# Antibody swaps against ArsD

The target is ArsD from Lactococcus, the arsenical resistance operon trans-acting repressor, shown here as a sequence that may be only one domain.

Target sequence: MKIELLEEDIPEFSNEMMILTQVFATFKCGEDLQMARYNFKNQPEIFQNYPQVTQMLEKKDVLPLTLVDGEITLIGDYPTVEDLTEITGLSFQNLGCEEDCQDCSCQ

Starting antibody Fv: VH: EVQLVQSGAEVKKPGASVKVSCKASGYTFTTSLLSWVRQAPGQRLEWMGYINPESGETKYNEKFTGRVTITRDTSASTAYMELSSLRSEDTAVYYCARDFGYYFVPPPFNLYYWGQGTLVTVSS VL: DIQMTQSPSSLSASVGDRVTITCRASQDIGDSLNWYQQKPGKAPKLLLYYTPYRMSGVPSRFSGSGSGTDYTLTISSLQPEDFATYFCQQGYSSPATFGGGTKVEIK

Predicted complex (target, then binder):
Amino acid sequence: MKIELLEEDIPEFSNEMMILTQVFATFKCGEDLQMARYNFKNQPEIFQNYPQVTQMLEKKDVLPLTLVDGEITLIGDYPTVEDLTEITGLSFQNLGCEEDCQDCSCQ
Amino acid sequence: EVQLVQSGAEVKKPGASVKVSCKASGYTFTTSLLSWVRQAPGQRLEWMGYINPESGETKYNEKFTGRVTITRDTSASTAYMELSSLRSEDTAVYYCARDFGYYFVPPPFNLYYWGQGTLVTVSS
Amino acid sequence: DIQMTQSPSSLSASVGDRVTITCRASQDIGDSLNWYQQKPGKAPKLLLYYTPYRMSGVPSRFSGSGSGTDYTLTISSLQPEDFATYFCQQGYSSPATFGGGTKVEIK
Repeated sequence: MKIELLEEDIPEFSNEMMILTQVFATFKCGEDLQMARYNFKNQPEIFQNYPQVTQMLEKKDVLPLTLVDGEITLIGDYPTVEDLTEITGLSFQNLGCEEDCQDCSCQ
Repeated sequence: EVQLVQSGAEVKKPGASVKVSCKASGYTFTTSLLSWVRQAPGQRLEWMGYINPESGETKYNEKFTGRVTITRDTSASTAYMELSSLRSEDTAVYYCARDFGYYFVPPPFNLYYWGQGTLVTVSS
Repeated sequence: DIQMTQSPSSLSASVGDRVTITCRASQDIGDSLNWYQQKPGKAPKLLLYYTPYRMSGVPSRFSGSGSGTDYTLTISSLQPEDFATYFCQQGYSSPATFGGGTKVEIK
């Protein structure tokens, strides 16, 4: 499973945004889950690899976008931790997961 | 309002130990990792270790292993850092800092709230 | 341990100038790069996390960029309150390590 978050600009700070950023930056689950985050202002050329996104960008204000295995799943809003839990079936926990992680390592 | 209030400045002789306290308020003490970071005069910041206040679990920078002990008292919402076998090179300001830890892996070291600092001077 | 090399060690600039500070890691740190501001006699303050993301209350004149081993803090229009020392810090692996700092002096 591959989750890609495409965003236009730097979002305003919130605790939820920092949690989201931590999940995308640090969460690794072997080869079963890959998470990537791309920013249009920092990495505009990467967006050319998403022709469906390029077509949508002509329609204004479509970012941020969440893609799950290449399919657009969320439009115009950042995913919450609950959204990511529903998509992945994983539980994200404060201060790590000491035991009984489902399909991912708690390290 | 989140606050981390540290104990006052200390003067120590070489070979002694120092114990610095860090009292937390304005948040639930057990919900965040708490790091200790020092800064010698004119030097870079050095991360010393953290404690998980819920479990009491610690992790130390290997540079300080054997000399640093981090503890907490959850009923007092207070963390402690004790540094033993002090040398003149340990003269520094010591900070406690709250880490924003909300993930499955080791904390990302986002130290977003800091105590006021405690000057420890080691002189003969 | 990951070595963080920061340059310049100091600079002087006028109000309104564009200021650029660089930070180089001894290995790829996966965008896990934070920036702190420290004023004399005060504790550090977290400005930017995970490269470009701003903490609450941080003005948009502060921007972060970079990837891999090379990272940059930019102040687009220096203000009198920006007189401080700036530190980068990697959060990719334990122990967390900091750059040597850049002292910004305002003429």

Numbering runs sequentially along each chain, without a standard antibody scheme. The site centers on a target helix bearing M18, I19, T21, Q22, A25 and T26. Around it lie loop residues I10, P11 and F13, strand residues E7 and R37, and a cysteine-rich tail. The starting antibody meets it mainly through heavy-chain CDR-H3 and the region around light-chain CDR-L2.

Structures and outcomes alike are computed, with each verdict resting on a model's score for the interface rather than on an experiment. Each candidate is built on and compared with the running best, initially the starting antibody. Swaps carry forward only when a candidate replaces it.

## Candidate 1: heavy-chain Y103L + light-chain Y49G

What happens when a CDR-H3 tyrosine becomes leucine and a framework tyrosine becomes glycine?

Prediction: Binding is expected to be much weaker. Heavy-chain Y103 only grazes target Q93 and L95, whereas light-chain Y49 rests against target F13, M18 and T21. The candidate has no reliable pose. Stripping the ring from that largely hydrophobic patch is the likelier cause, though the swaps are not separated.

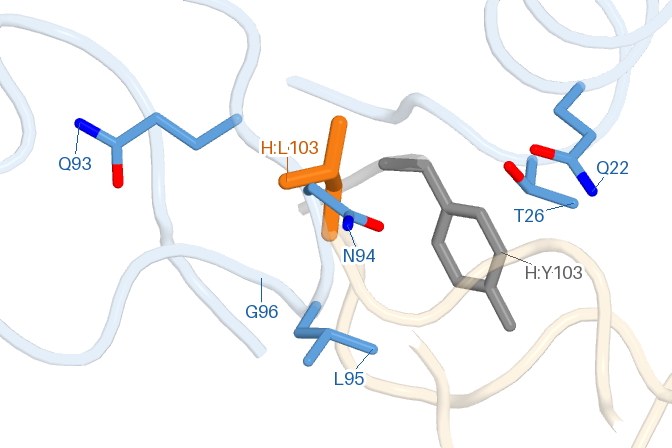
Heavy-chain Y103L near target Q93 and L95, with the variant laid onto the earlier pose, the old side chain gray, the new one orange and target residues blue. Throughout, dashed lines are the polar contacts of just the one model drawn; only those that persist from model to model count as bonds in the text.

## Candidate 2: heavy-chain P108Y + light-chain Y49F + light-chain R54K

How does a new CDR-H3 tyrosine fare alongside two conservative light-chain swaps?

Prediction: The candidate underperforms badly in silico. Light-chain F49 keeps the tyrosine's contacts, but in CDR-L2, K54 gives up the arginine's hold on target I10 and merely brushes target F13. Heavy-chain position 108 trades target Q22 for T26. Heavy-chain F104 gains target I19, while heavy-chain N110 loses its hydrogen bond to target Q22. Removing the proline may loosen the loop, but no swap can be singled out.

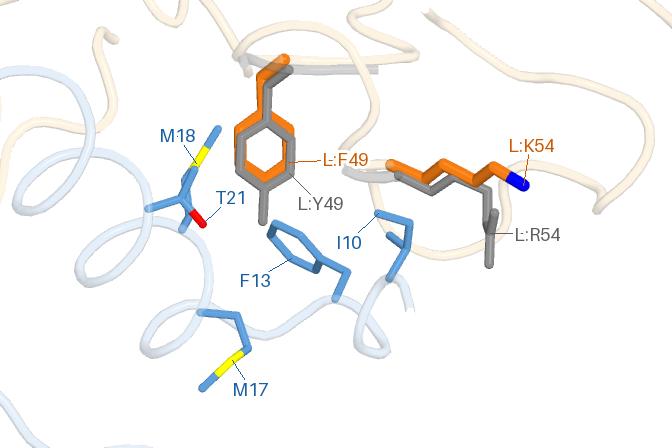
Light-chain Y49F and R54K beside target I10, F13, M18 and T21.

## Candidate 3: heavy-chain N52Q + heavy-chain Y102P + light-chain P52E

What follows from a longer CDR-H2 amide, a CDR-H3 proline and a CDR-L2 glutamate?

Prediction: It is far inferior by the score. Neither heavy-chain residue has a steady contact beforehand, while light-chain P52 lies against target I10. No dependable pose emerges afterwards. A charge suits an isoleucine neighbor poorly, and moving prolines could reshape both loops.

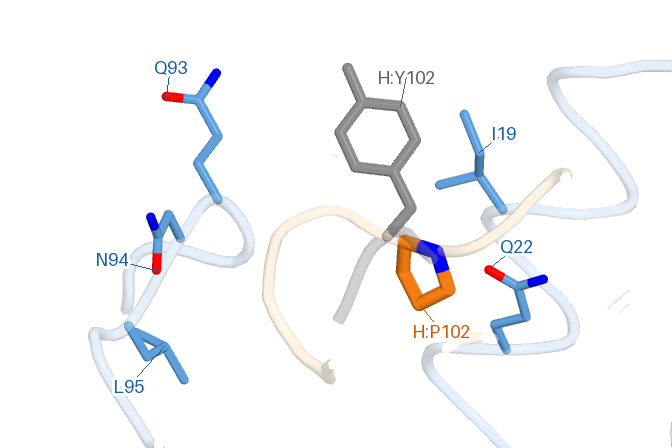
Heavy-chain Y102P near target I19, Q22 and Q93.

## Candidate 4: heavy-chain L33H + heavy-chain Y102I + light-chain P52K

How do a CDR-H1 histidine, a CDR-H3 isoleucine and a CDR-L2 lysine compare?

Prediction: This candidate is predicted to bind far more weakly. Again, only light-chain P52 starts with a steady partner, target I10, and the model cannot settle on a pose. Both charges now fare poorly there, suggesting a nonpolar preference, but both candidates also lose heavy-chain Y102.

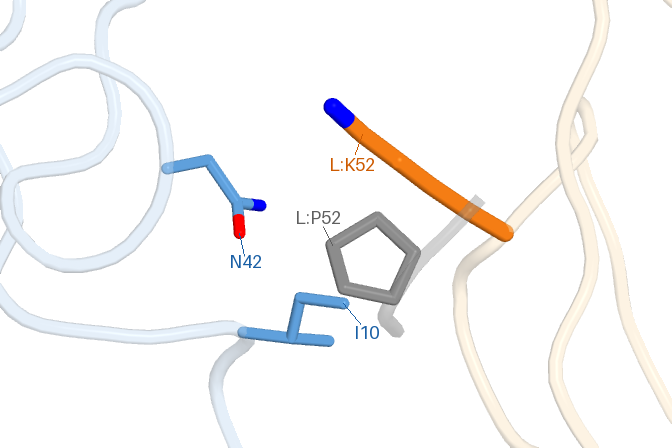
Light-chain P52K near target I10 and N42.

## Candidate 5: heavy-chain Y102W + heavy-chain F104N + light-chain Y49V

What do tryptophan and asparagine in CDR-H3 do together with a framework valine?

Prediction: Predicted binding is weaker. Heavy-chain W102 gains a backbone hydrogen bond to target Q22, and heavy-chain N104 exchanges packing on target F92 for a hydrogen bond to the target S91 backbone. Light-chain V49 keeps only target M18 of the tyrosine's partners. Heavy-chain F100 trades target I19 for F13, and heavy-chain N110 loses its bond to target Q22. The new polar contacts apparently do not repay these losses.

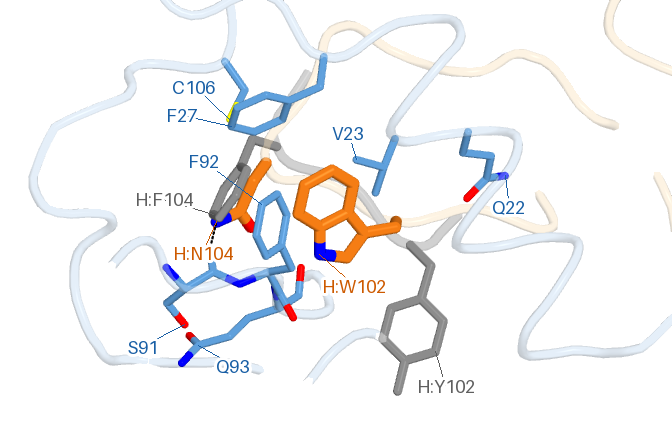
Heavy-chain F104N and Y102W near target Q22, S91 and F92.

## Candidate 6: heavy-chain F104I

What does a branched aliphatic side chain do at this CDR-H3 position?

Prediction: The score is essentially unchanged. The phenylalanine sits against target F92, whereas the isoleucine only skims target L95 and E98. That aromatic contact seems dispensable.

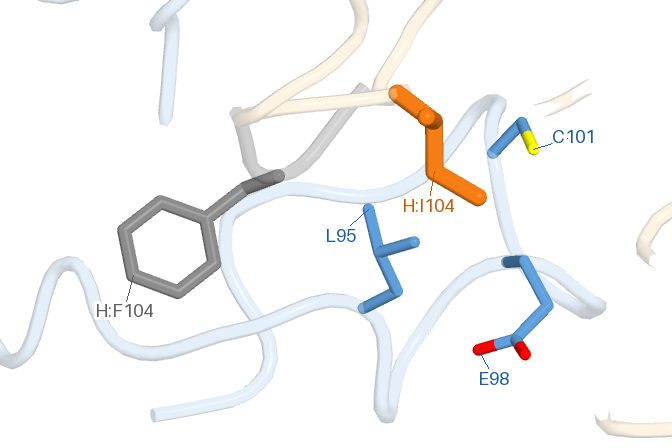
Heavy-chain F104I near target L95 and E98, with the old binder laid onto the new pose.

## Candidate 7: heavy-chain Y103E + heavy-chain F104V

What if two neighboring CDR-H3 rings become glutamate and valine?

Prediction: The candidate ties with the running best in silico. Heavy-chain E103, like the tyrosine, stays at the fringe of target Q93 and L95, and now also N94. Heavy-chain V104 retains target F92 and adds I19. Heavy-chain N110 loses its hydrogen bond to target Q22, so that loss need not be costly.

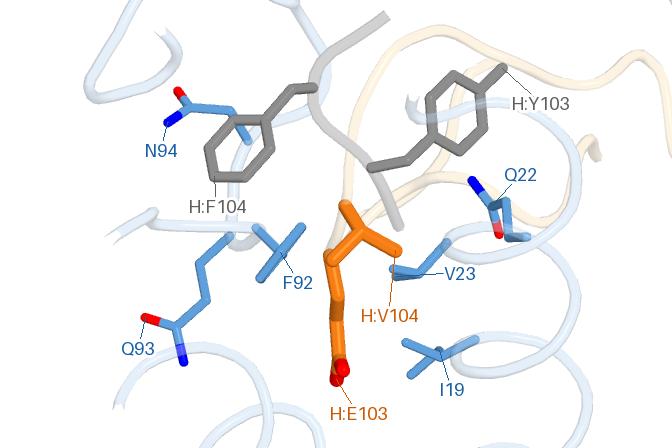
Heavy-chain F104V and Y103E near target I19, F92 and Q93, with the old binder laid onto the new pose.

## Candidate 8: heavy-chain F104Y

What does adding a hydroxyl to this CDR-H3 ring do?

Prediction: Expected binding stays about level. The ring leaves target F92 and makes only glancing contact with target N94 and C97. This position appears to tolerate different shapes and partners.

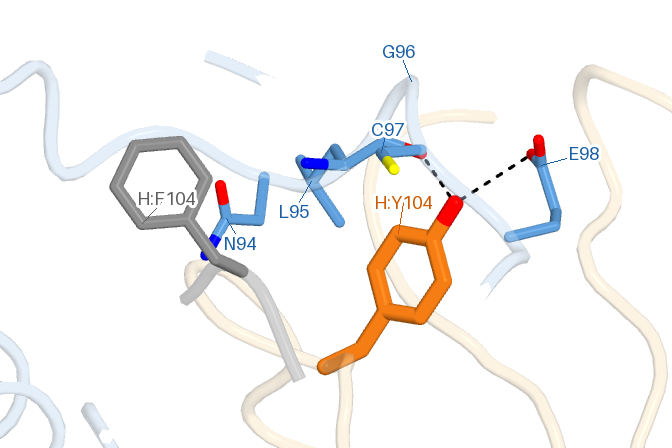
Heavy-chain F104Y near target N94 and C97, with the old binder laid onto the new pose.

## Candidate 9: heavy-chain L33I + light-chain Y49W

How does a CDR-H1 isoleucine fare with a larger framework ring?

Prediction: It is expected to be a much weaker binder. Heavy-chain L33 has no steady target partner, while light-chain Y49 fits against target F13, M18 and T21. The candidate cannot be placed with confidence. Tryptophan may crowd that patch, although an indirect effect of the heavy-chain swap remains possible.

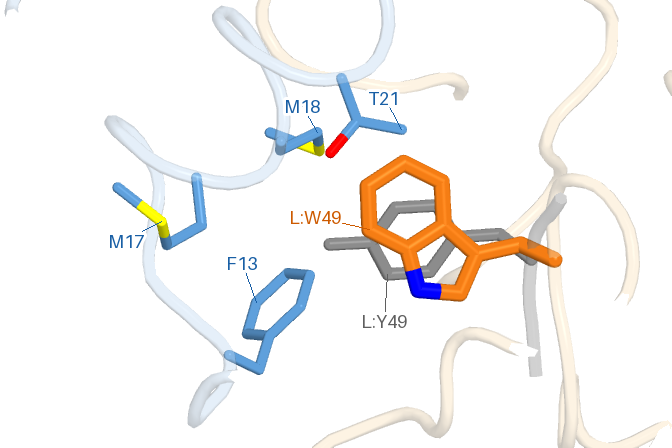
Light-chain Y49W beside target F13, M17, M18 and T21.

## Candidate 10: light-chain Y50E + light-chain Y53W + light-chain S56P

What comes of placing glutamate, tryptophan and proline in CDR-L2?

Prediction: Predicted binding is far weaker. Light-chain Y50 covers target T21, Q22, A25 and T26. Light-chain Y53 hydrogen-bonds to target E7 and R37 and packs against I10, P11, T21 and R37, while light-chain S56 touches target F13. No trustworthy pose remains. Glutamate lacks the broad ring and tryptophan lacks the hydroxyl, so several supports may go at once.

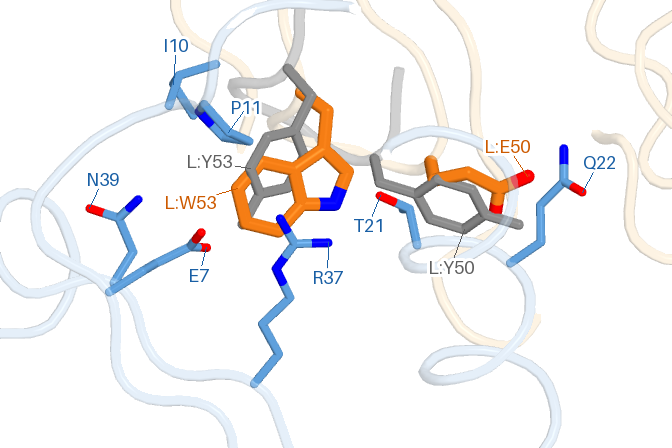
Light-chain Y53W and Y50E near target E7, I10, T21, Q22 and R37.

## Candidate 11: heavy-chain P108V + light-chain P52V

What happens when prolines in CDR-H3 and CDR-L2 both become valine?

Prediction: The pair is inferior by the score. Heavy-chain V108 keeps target Q22 and adds T26, and light-chain V52 keeps target I10. Heavy-chain N110 loses its bond to target Q22, but Candidate 7 tolerates that. The contacts explain little, and lost backbone rigidity may be responsible.

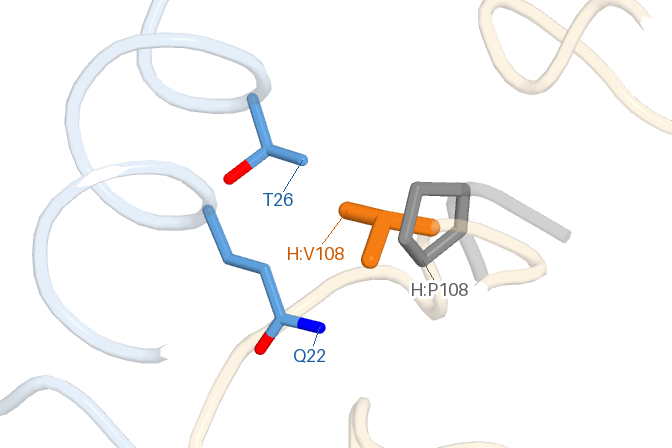
Heavy-chain P108V beside target Q22 and T26.

## Candidate 12: heavy-chain Y102S + heavy-chain F104M + light-chain S56L

How do serine and methionine in CDR-H3 combine with a CDR-L2 leucine?

Prediction: The combination underperforms in silico. Heavy-chain position 102 has no steady contact either way, heavy-chain M104 moves from target F92 to Q22, V23 and T26, and light-chain L56 keeps target F13. The pose shifts, light-chain Y50 loses target T26, and heavy-chain N110 loses its bond to target Q22. The rearrangement may be unfavorable, but which swap drives it is unclear.

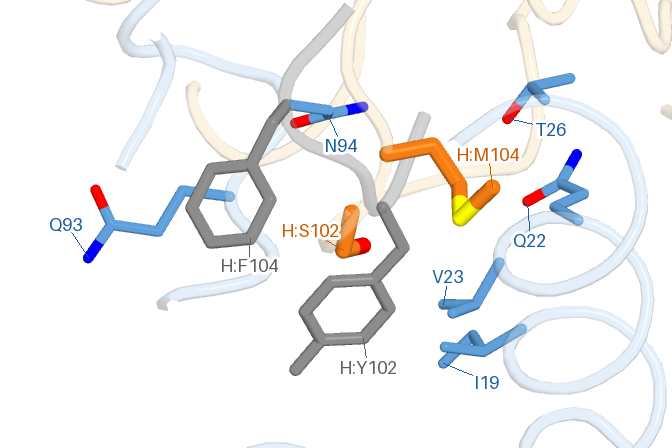
Heavy-chain F104M and Y102S near target Q22, V23 and T26, with the old binder laid onto the new pose.

## Candidate 13: heavy-chain T30S

What is the effect of removing a methyl group in CDR-H1?

Prediction: The score holds roughly steady. Neither side chain makes lasting contact with the target. Heavy-chain F100 picks up target Q22 without evident benefit, and the starting antibody remains the running best.

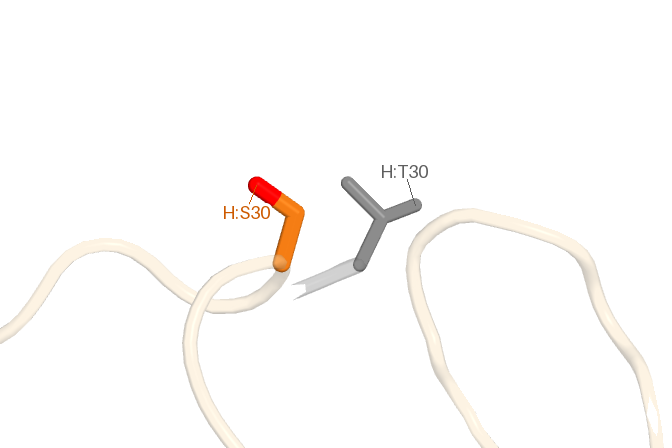
Heavy-chain T30S, with no target residue close enough to draw.

## Candidate 14: light-chain T51V

What is the effect of exchanging a hydroxyl for a methyl group in CDR-L2?

Prediction: The candidate outperforms the running best in silico and replaces it. Neither residue steadily touches the target, so direct contacts do not explain the gain. Valine may help settle the loop that presents light-chain Y50 and Y53.

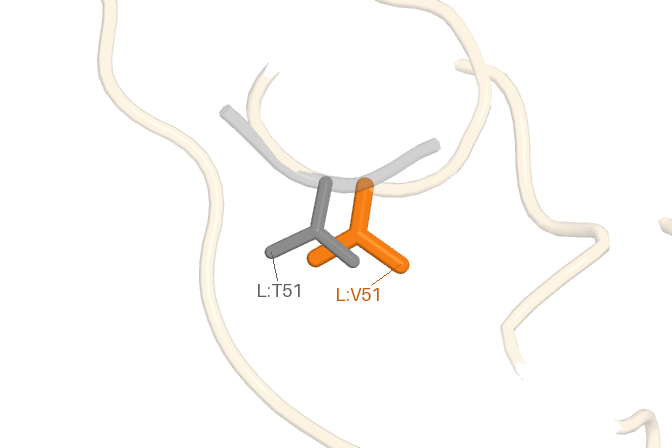
Light-chain T51V, with no target residue close enough to draw.

## Candidate 15: heavy-chain F104L + heavy-chain Y112V + light-chain S32F

How do two smaller CDR-H3 side chains fare with a new CDR-L1 ring?

Prediction: This candidate is predicted to bind more tightly and becomes the running best. Heavy-chain F104 lies on target V23, T26 and F27 in the preceding best, while L104 has no steady partner. Two previously unengaged positions make contact: heavy-chain V112 with target M18, and light-chain F32 with target A25 and T26.

The pose shifts, and light-chain D31 packs against target K28 and forms a salt bridge with it. Heavy-chain F100 loses a backbone hydrogen bond to target Q22, and heavy-chain Y103 leaves target I19 and Q93. New nonpolar packing and the charge pair plausibly outweigh the losses, though the swaps share the credit.

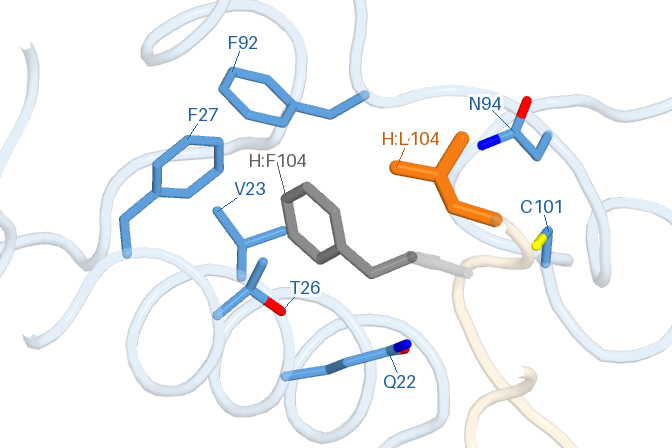
Heavy-chain F104L near target V23, T26 and F27.

## Candidate 16: heavy-chain N110V

What happens when this CDR-H3 amide becomes a nonpolar branch?

Prediction: It is expected to be a weaker binder, so the swap is dropped. Both side chains pack against target M18, but the pose shifts and light-chain D31 loses its packing on target K28. Asparagine may support a loop shape that branched valine disturbs.

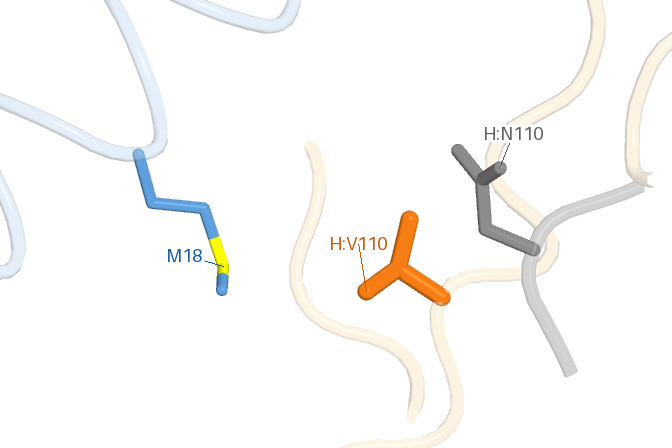
Heavy-chain N110V beside target M18.

## Candidate 17: heavy-chain Y103E + light-chain D28F

What results when CDR-H3 trades a ring for an acid and CDR-L1 does the reverse?

Prediction: The candidate is superior by the score and becomes the running best. Heavy-chain position 103 stays peripheral, grazing target G96 instead of N94 and L95. Light-chain F28 reaches target C106, where the aspartate has no steady contact. Heavy-chain Y102 gains target V81, and heavy-chain L104 gains target T26. A ring plausibly suits the nonpolar cysteine, and Y103E also appears in the neutral Candidate 7, but neither swap is tested alone.

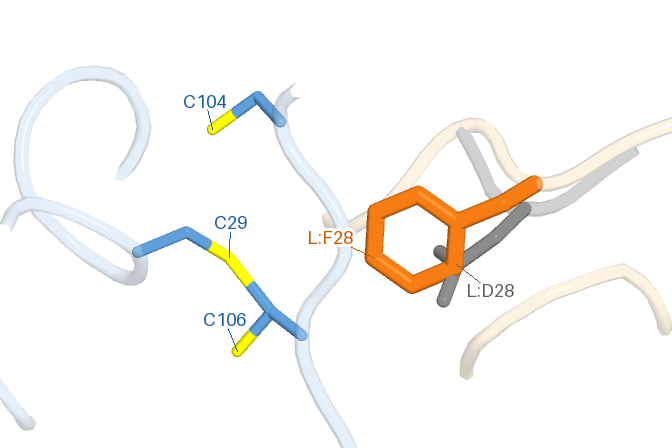
Light-chain D28F near target C29, C104 and C106, with the old binder laid onto the new pose.

## The overall best

Candidate 17 is the overall best, with a confidently modelled interface and much stronger predicted binding than the start. It carries heavy-chain Y103E + F104L + Y112V and light-chain D28F + S32F + T51V.

Final sequence: VH: EVQLVQSGAEVKKPGASVKVSCKASGYTFTTSLLSWVRQAPGQRLEWMGYINPESGETKYNEKFTGRVTITRDTSASTAYMELSSLRSEDTAVYYCARDFGYELVPPPFNLVYWGQGTLVTVSS VL: DIQMTQSPSSLSASVGDRVTITCRASQFIGDFLNWYQQKPGKAPKLLLYYVPYRMSGVPSRFSGSGSGTDYTLTISSLQPEDFATYFCQQGYSSPATFGGGTKVEIK

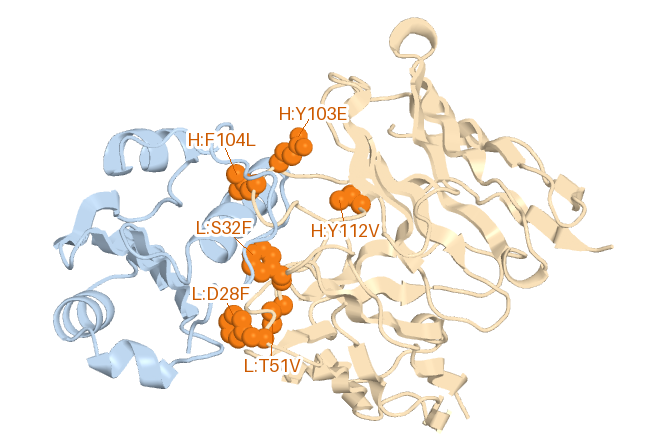
The whole final complex, with the target pale blue, the binder pale orange and side chains that differ from the start as orange spheres.

## What this target wants

The predictions favor aromatic cover along the target helix and neighboring loop. Light-chain Y49 covers target F13, M18 and T21, and light-chain Y50 covers target T21, Q22 and A25. Light-chain Y53 combines packing with hydrogen bonds to target E7 and R37. In the final model, heavy-chain F100 lies on target N15, M18 and I19, and heavy-chain Y102 on target I19, V81, F92 and Q93.

Around this core, the favored design places a small nonpolar residue at heavy-chain 112 against target M18, rings at light-chain 32 and 28 against target A25 and C106, and an acid at light-chain 31 opposite target K28. Valine is preferred to threonine at light-chain 51, while heavy-chain 103 and 104 are comparatively permissive.

The predictions disfavor valine at heavy-chain 110. They also caution against replacing light-chain Y49, Y50, P52 or Y53, or heavy-chain Y102 or P108, although that evidence comes entirely from combined swaps.